# Binding a strand-and-loop surface on a Cache fusion domain

Small side chains offer a binder little to grip, and polar groups covered at an interface need partners to replace the water they lose. This is the problem posed by a site rich in threonine, serine and alanine on the Cache 3/Cache 2 fusion domain-containing protein, approached here with a 93-residue helical minibinder. All structures and outcomes below are computed predictions, untested by experiment.

Target: MGYAYPGAEYISDTTAHTGRFAKICALEDSVIATLVAEDYTGNALTAVPLKATGEIYGIFTSVTLTSGTVVAYRI

Starting binder: SRAKKKLSNAFKVIIKQAADGAEEDDIKRQLSYVLEIYKDISEDDYKEALKQGIKKAGVKDKDKALDIVLKYFTNLSEDDLKDIVKDAFDELN

Folding the sequences together gives this model.
């Protein structure tokens, strides 16, 4: 039995989408311009490629695409 | 054409980031990824998408816009880039 997310946001434009997201799933080859994450350390999450069907997990508070289409799942 | 519209929006994001002082390596990487995704687009659609991206990016200074596209969009000739920037700014007036 899998985890059911309480909600999601379909993102196919290039504006900033704010919220609190646990997962981002690419519906096509996508480029993430910026990705803001809580409790994240490491290199900046800018210019991030995400191939179709790819998923990235974290606590993301903002997602801005350069191109592509993703679904961002709320916590 | 949906692909051309999506490409123009990607170019808008890239050009605006460059105008806002984003790091050169971030601009080059984003553009490289985008161009690979749209590698099959025709040259005419590429040029139109770039023109529309320049218009939408909101860079007021024509010379600044030209400097940005000459620096990053090196897969087109300088003459083509100059014409594209000229046409973009002519259409904004």
């Amino acid at each position: 039995m899998g985890y059911a997310y309480p909600g999601a946001e379909y993102i196919s434009d290039t504006t900033a989408h704010t919220g609190r997201f646990a997962k981002i799933c690419a519906l096509e080859d996508s480029v993430i311009a910026t990705l803001v994450a809580e409790d994240y350390t490491g290199n900046a999450l800018t210019a991030v490629p995400l191939k179709a069907t790819g998923e990235i997990y974290g606590i993301f508070t903002s997602v801005t695409l350069t191109s592509g289409t993703v679904v961002a799942y709320r916590i | 054409s949906r692909a051309k519209k999506k490409l123009s929006n990607a170019f808008k994001v890239i050009i605006k980031q460059a105008a806002d002082g984003a790091e050169e390596d971030d601009i080059k990487r984003q553009l490289s990824y985008v161009l690979e995704i749209y590698k099959d687009i025709s040259e005419d659609d590429y040029k139109e998408a770039l023109k529309q991206g320049i218009k939408k990016a909101g860079v007021k200074d024509k010379d600044k816009a030209l400097d940005i596209v000459l620096k990053y969009f090196t897969n087109l000739s300088e003459d083509d880039l100059k014409d594209i920037v000229k046409d973009a700014f002519d259409e904004l007036n």

Each design is built from, and compared with, the best so far, called the working design.

## Helix 2 and the surface around target T66

The first design combines R29→Q and Y33→W. Binder R29 hydrogen-bonds to the backbone of target T46 and rests against target A47, while binder Y33 lies on target V31 and P49. A weaker binder is expected. Q29 keeps only the A47 contact and W33 only P49, suggesting that glutamine lacks the reach and tryptophan fits less well.

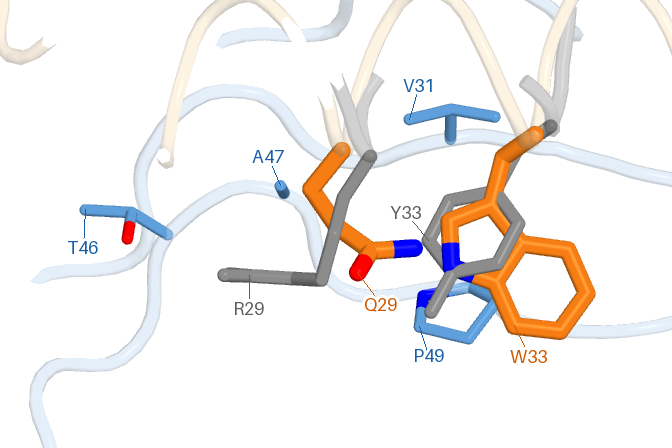
R29→Q and Y33→W beside target V31, T46, A47 and P49, with old side chains gray, new ones orange and the target blue. The close-ups each come from a single predicted structure, whose polar contacts are dashed; the text follows the consensus of the predictions, so the two can differ.

Binder Q30 touches target A47 and hydrogen-bonds to target T66. With Q30→I and Y33→D, the design is expected to be a much weaker binder. No reliable pose emerges, plausibly because isoleucine cannot make that bond and aspartate puts charge against nonpolar residues.

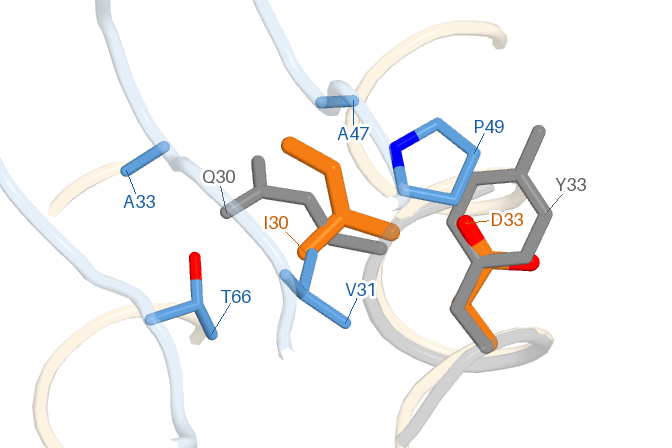
Q30→I and Y33→D overlaid on the earlier pose, near target V31, A47, P49 and T66.

Next, Q30→E changes the same partner of target T66, while K4→L alters a helix 1 residue with no lasting target contact. The result is expected to be a stronger binder and becomes the working design. E30 keeps both of glutamine's contacts and also packs against T66, although binder D26 loses its hydrogen bond to target T46 and binder R29 its packing on target A47. A carboxylate may accept threonine's hydrogen bond better, but L4, still out of contact, could help by stabilizing the helix.

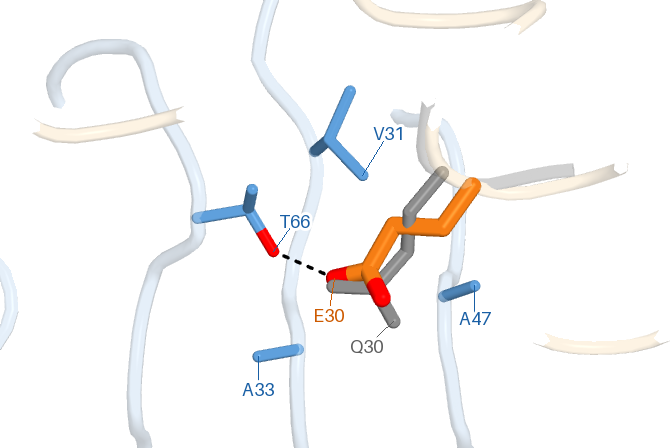
Q30→E among target V31, A33, A47 and T66.

E30→L and Y33→E replace the binder's contacts with target A47 and T66 and with target V31 and P49. This pair is expected to give a far weaker binder. Its placement is uncertain; moving the acid one turn along probably mismatches both the polar and the nonpolar patch.

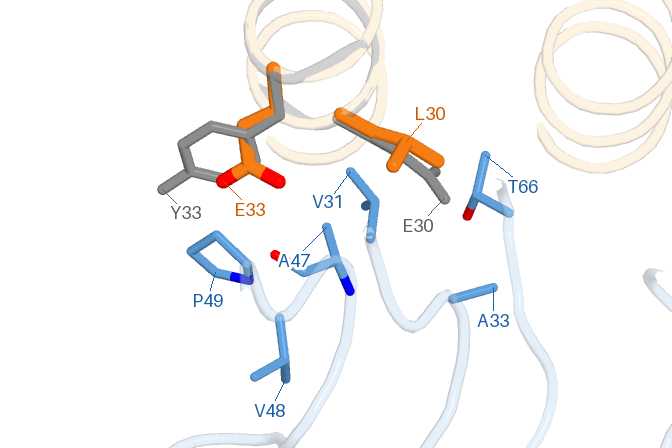
E30→L and Y33→E overlaid on the earlier pose, near target V31, A47, P49 and T66.

At the same two positions, E30→K and Y33→F also lead to a much weaker expected binder, without a dependable pose. Phenylalanine preserves the ring, so suspicion falls on lysine, which cannot accept a hydrogen bond, though the lost tyrosine hydroxyl may matter too.

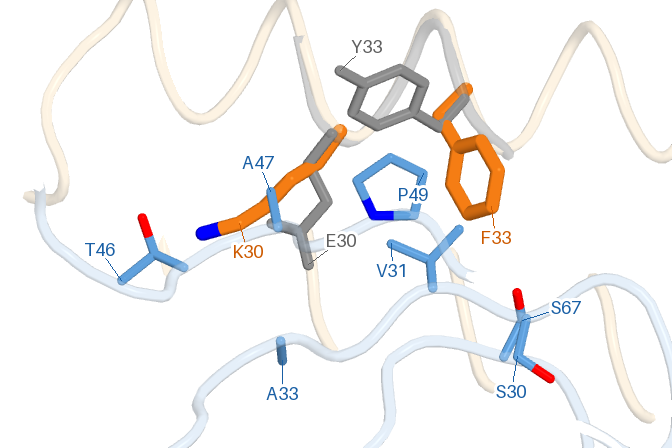
E30→K and Y33→F overlaid on the earlier pose, near target V31, A47 and P49.

## Helix 1 and the edges of the site

Binder A10 sits against target T66, and binder I37 against target D29. Introducing A10→N and I37→Y is expected to make a far weaker binder. The complex is poorly defined, and either larger side chain could be crowding the interface.

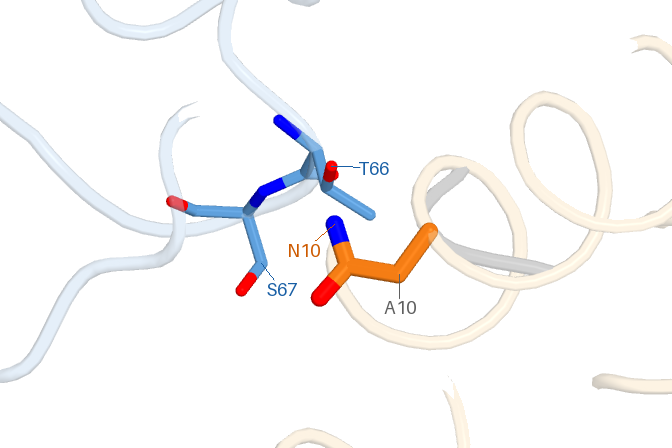
A10→N overlaid on the earlier pose, beside target T66 and S67.

In the working design, binder K6 hydrogen-bonds to the backbone at target S12 and G68, and binder R29 to that at target T46 and A47. After K6→N and R29→Y, the expectation is a weaker binder. It adopts another pose, with N6 on target L27 and E28 and Y29 on target A4. The two long, basic side chains may have been fixing the orientation.

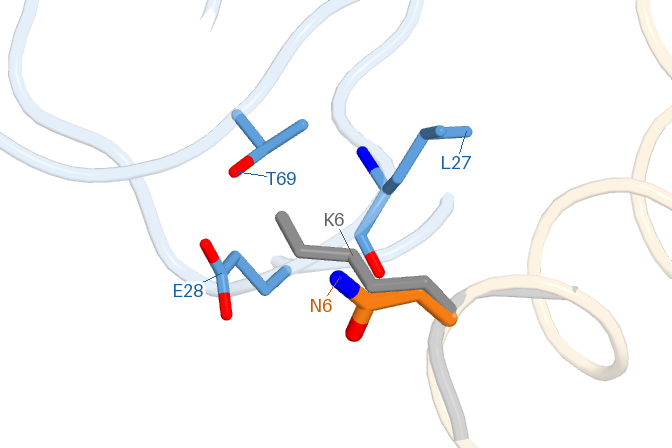
K6→N near target L27, E28 and T69, with the previous binder superimposed.

## Around the middle of the interface

N9→G removes a binder side chain that grazes target T14 and T66, and E30→D shortens the acid bonded to T66. The design is expected to be a much weaker binder. Yet D30 retains glutamate's contacts, G9 still grazes the same residues, binder R29 gains a hydrogen bond to target T46, and binder V34 now packs against T66. The contacts do not explain the loss; both new residues are poorer helix formers, which might.

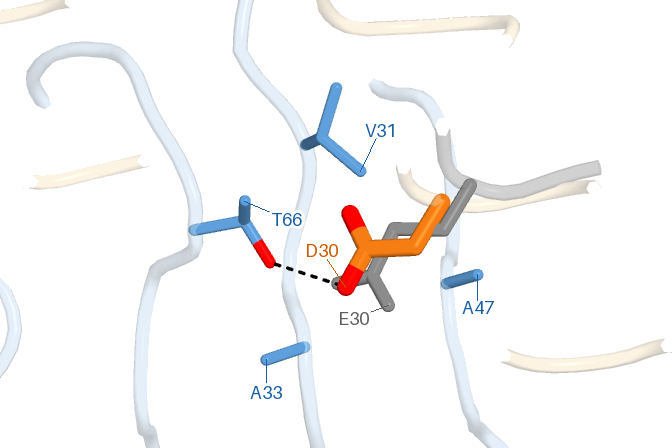
E30→D among target V31, A33, A47 and T66.

E30→Q restores the original partner of target T66, while I37→T changes the residue lying on target D29. A far weaker binder is expected, and no credible pose is found. Since glutamine served in the starting design, the smaller, more polar T37 may bear part of the blame.

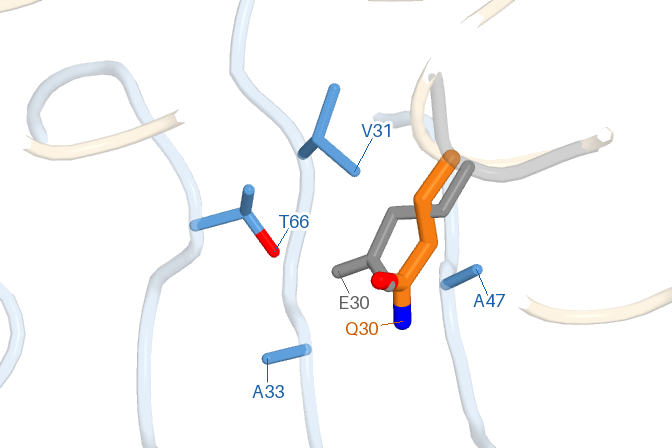
E30→Q overlaid on the earlier pose, facing target A47 and T66.

Binder Q17 only brushes target A33. Pairing Q17→N with E30→L, at the T66 contact, is expected to yield a much weaker binder. The pose is unresolved, as it was in the other leucine design, which points toward the missing hydrogen bond without isolating it.

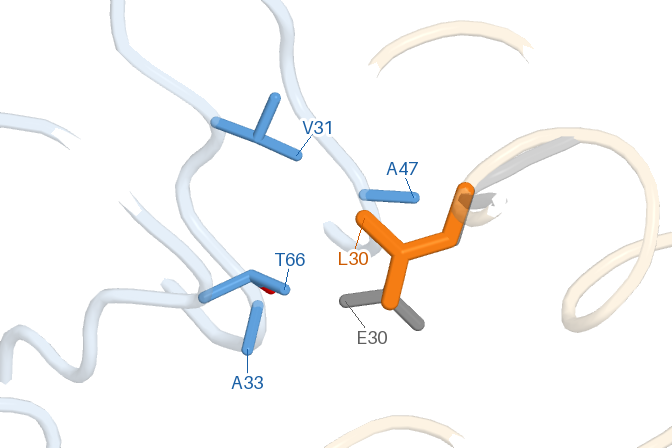
E30→L overlaid on the earlier pose, near target V31, A33, A47 and T66.

## The target loops

K6→T alters the binder's link to the backbone of target S12 and G68, and Y38→Q replaces a ring just touching target S67. Together they are expected to produce a far weaker binder. No firm pose forms; threonine is probably too short to bridge the loops, and Y38 may support the binder's own fold.

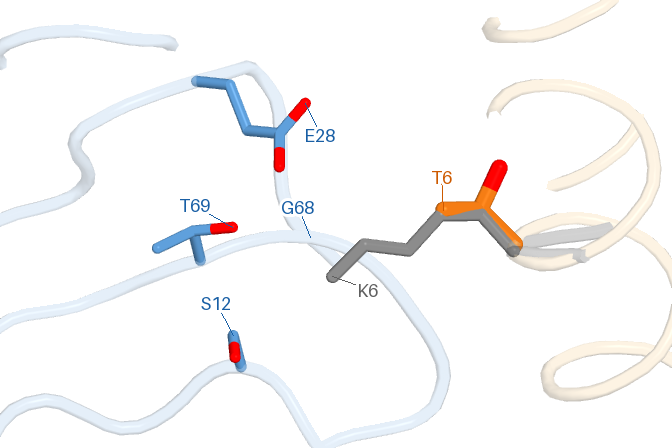
K6→T overlaid on the earlier pose, near target S12, E28, G68 and T69.

K6→E and R29→T replace both basic residues that bond to the target's loop backbones. Again the design is expected to be a much weaker binder, with no settled position. Glutamate cannot donate to carbonyls and may be repelled by target E28, while threonine lacks arginine's reach.

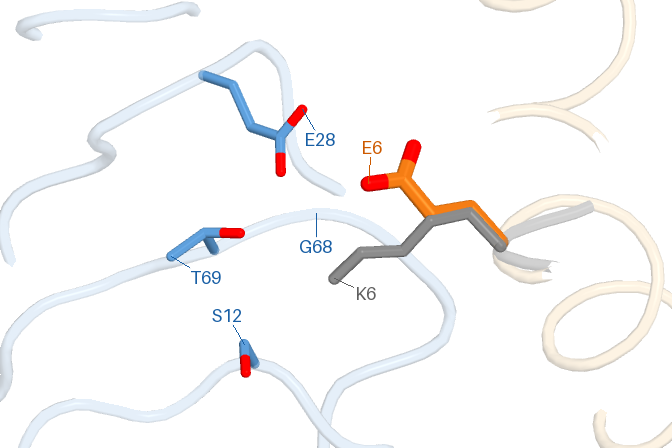
K6→E overlaid on the earlier pose, near target S12, E28, G68 and T69.

## The face of helix 2

E30→Y changes the contact with target A47 and T66, and I37→V trims the one with target D29. The expected result is a far weaker binder. It lacks a trustworthy pose, perhaps because a rigid ring cannot fit where glutamate does.

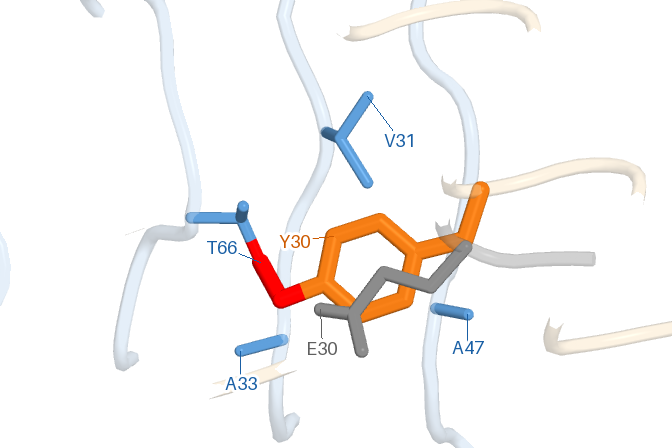
E30→Y among target V31, A33, A47 and T66.

E30→W adds bulk beside target T66, while Y33→S removes the ring over target V31 and P49. This too is expected to be a much weaker binder. With no reliable pose to inspect, crowding at one position and lost packing at the other are both plausible.

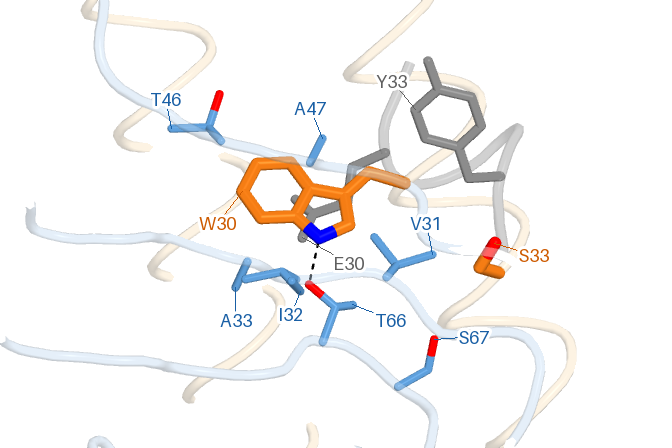
E30→W and Y33→S near target V31, T46, A47 and T66.

## Contacts across both helices

N9→D, at the binder's light contact with target T14 and T66, accompanies E30→Y beside target A47 and T66. A far weaker binder is expected. The pose is again indeterminate, so an acid at position 9 apparently cannot make up for replacing E30.

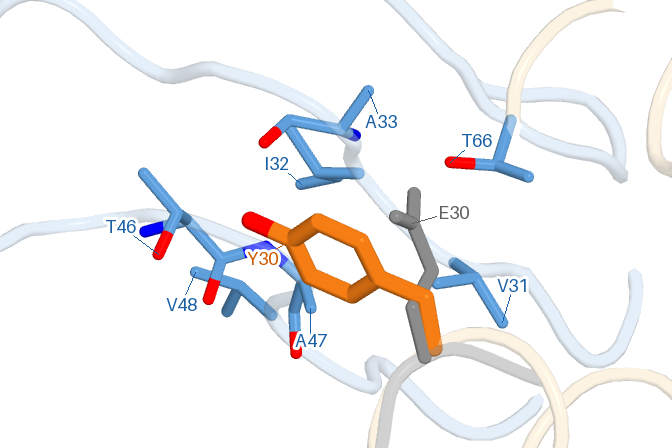
E30→Y overlaid on the earlier pose, near target V31, A33, A47 and T66.

K6→P replaces the lysine bridging target S12 and G68, and V34→A shrinks a side chain skimming target V31, T66 and S67. These are expected to leave a much weaker binder, whose position is unclear. Proline cannot supply lysine's hydrogen bonds and may distort helix 1.

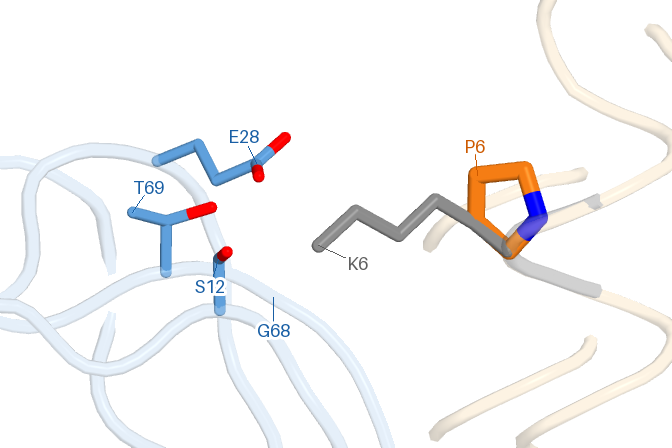
K6→P overlaid on the earlier pose, near target S12, E28, G68 and T69.

D26→V changes a binder residue now only grazing target T46, while E43→K alters a helix 3 residue with no consistent target contact. This design is expected to be a stronger binder and becomes the working design. V26 lightly touches target T46 and A47, and K43 stays clear, so contacts explain little. Removing an unpaired acid from the rim may help, as may a more positive charge against an acidic target.

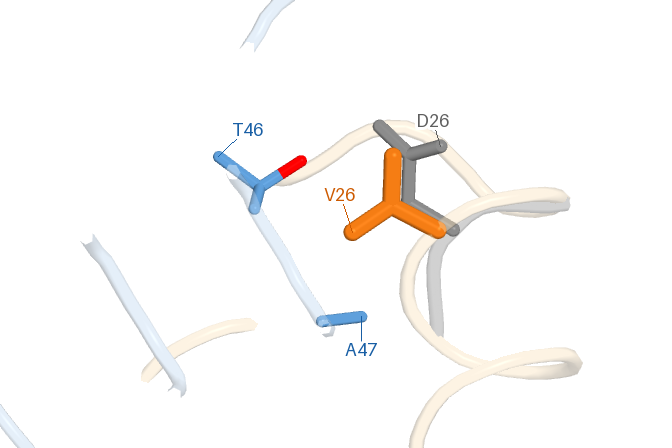
D26→V beside target T46 and A47.

A10→V enlarges the binder residue against target T66, and Y38→F removes a hydroxyl from one now without regular target contact. The design is expected to be a weaker binder. Its pose changes, bringing both V10 and F38 onto target L27. As with asparagine, the original pose may lack room for more than alanine.

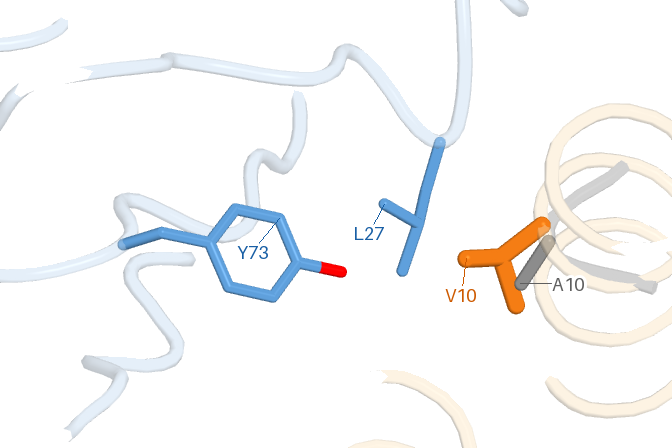
A10→V near target L27 and Y73, with the previous binder superimposed.

## The whole interface

The best design carries K4→L, D26→V, Q30→E and E43→K. It has a confidently modelled interface and is expected to be a much stronger binder than the start.

Final binder: SRALKKLSNAFKVIIKQAADGAEEDVIKRELSYVLEIYKDISKDDYKEALKQGIKKAGVKDKDKALDIVLKYFTNLSEDDLKDIVKDAFDELN

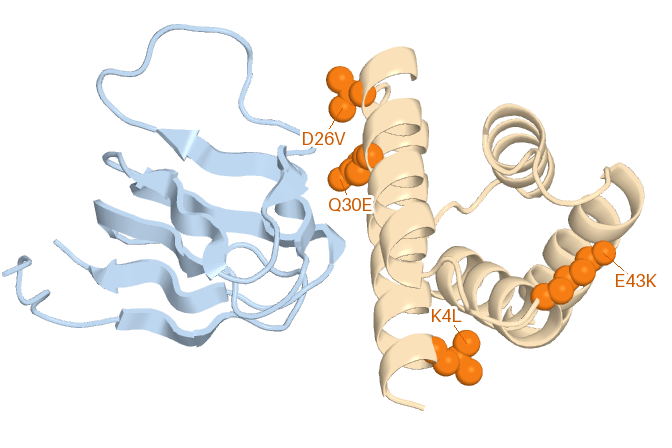
The final complex, with the target pale blue, the binder pale orange and substituted side chains as orange spheres.

The predictions favor surrounding target T66 with compact nonpolar packing from binder A10, V13 and I14, plus a hydrogen bond from E30. At the loops, they favor long, basic donors: binder K6 for target S12 and G68, binder K12 for target T14, and binder R29 for the target T46 backbone. Binder Y33 supplies a ring over target V31 and P49, and binder I37 a nonpolar contact with target D29.

They disfavor shortening binder K6 or R29, enlarging A10, stripping the ring from Y33, placing nonpolar, aromatic or basic residues at position 30, and adding glycine or proline to helix 1. Because every substitution came in a pair, these preferences are inferences, and binder positions 12 to 14 are supported by their contacts alone.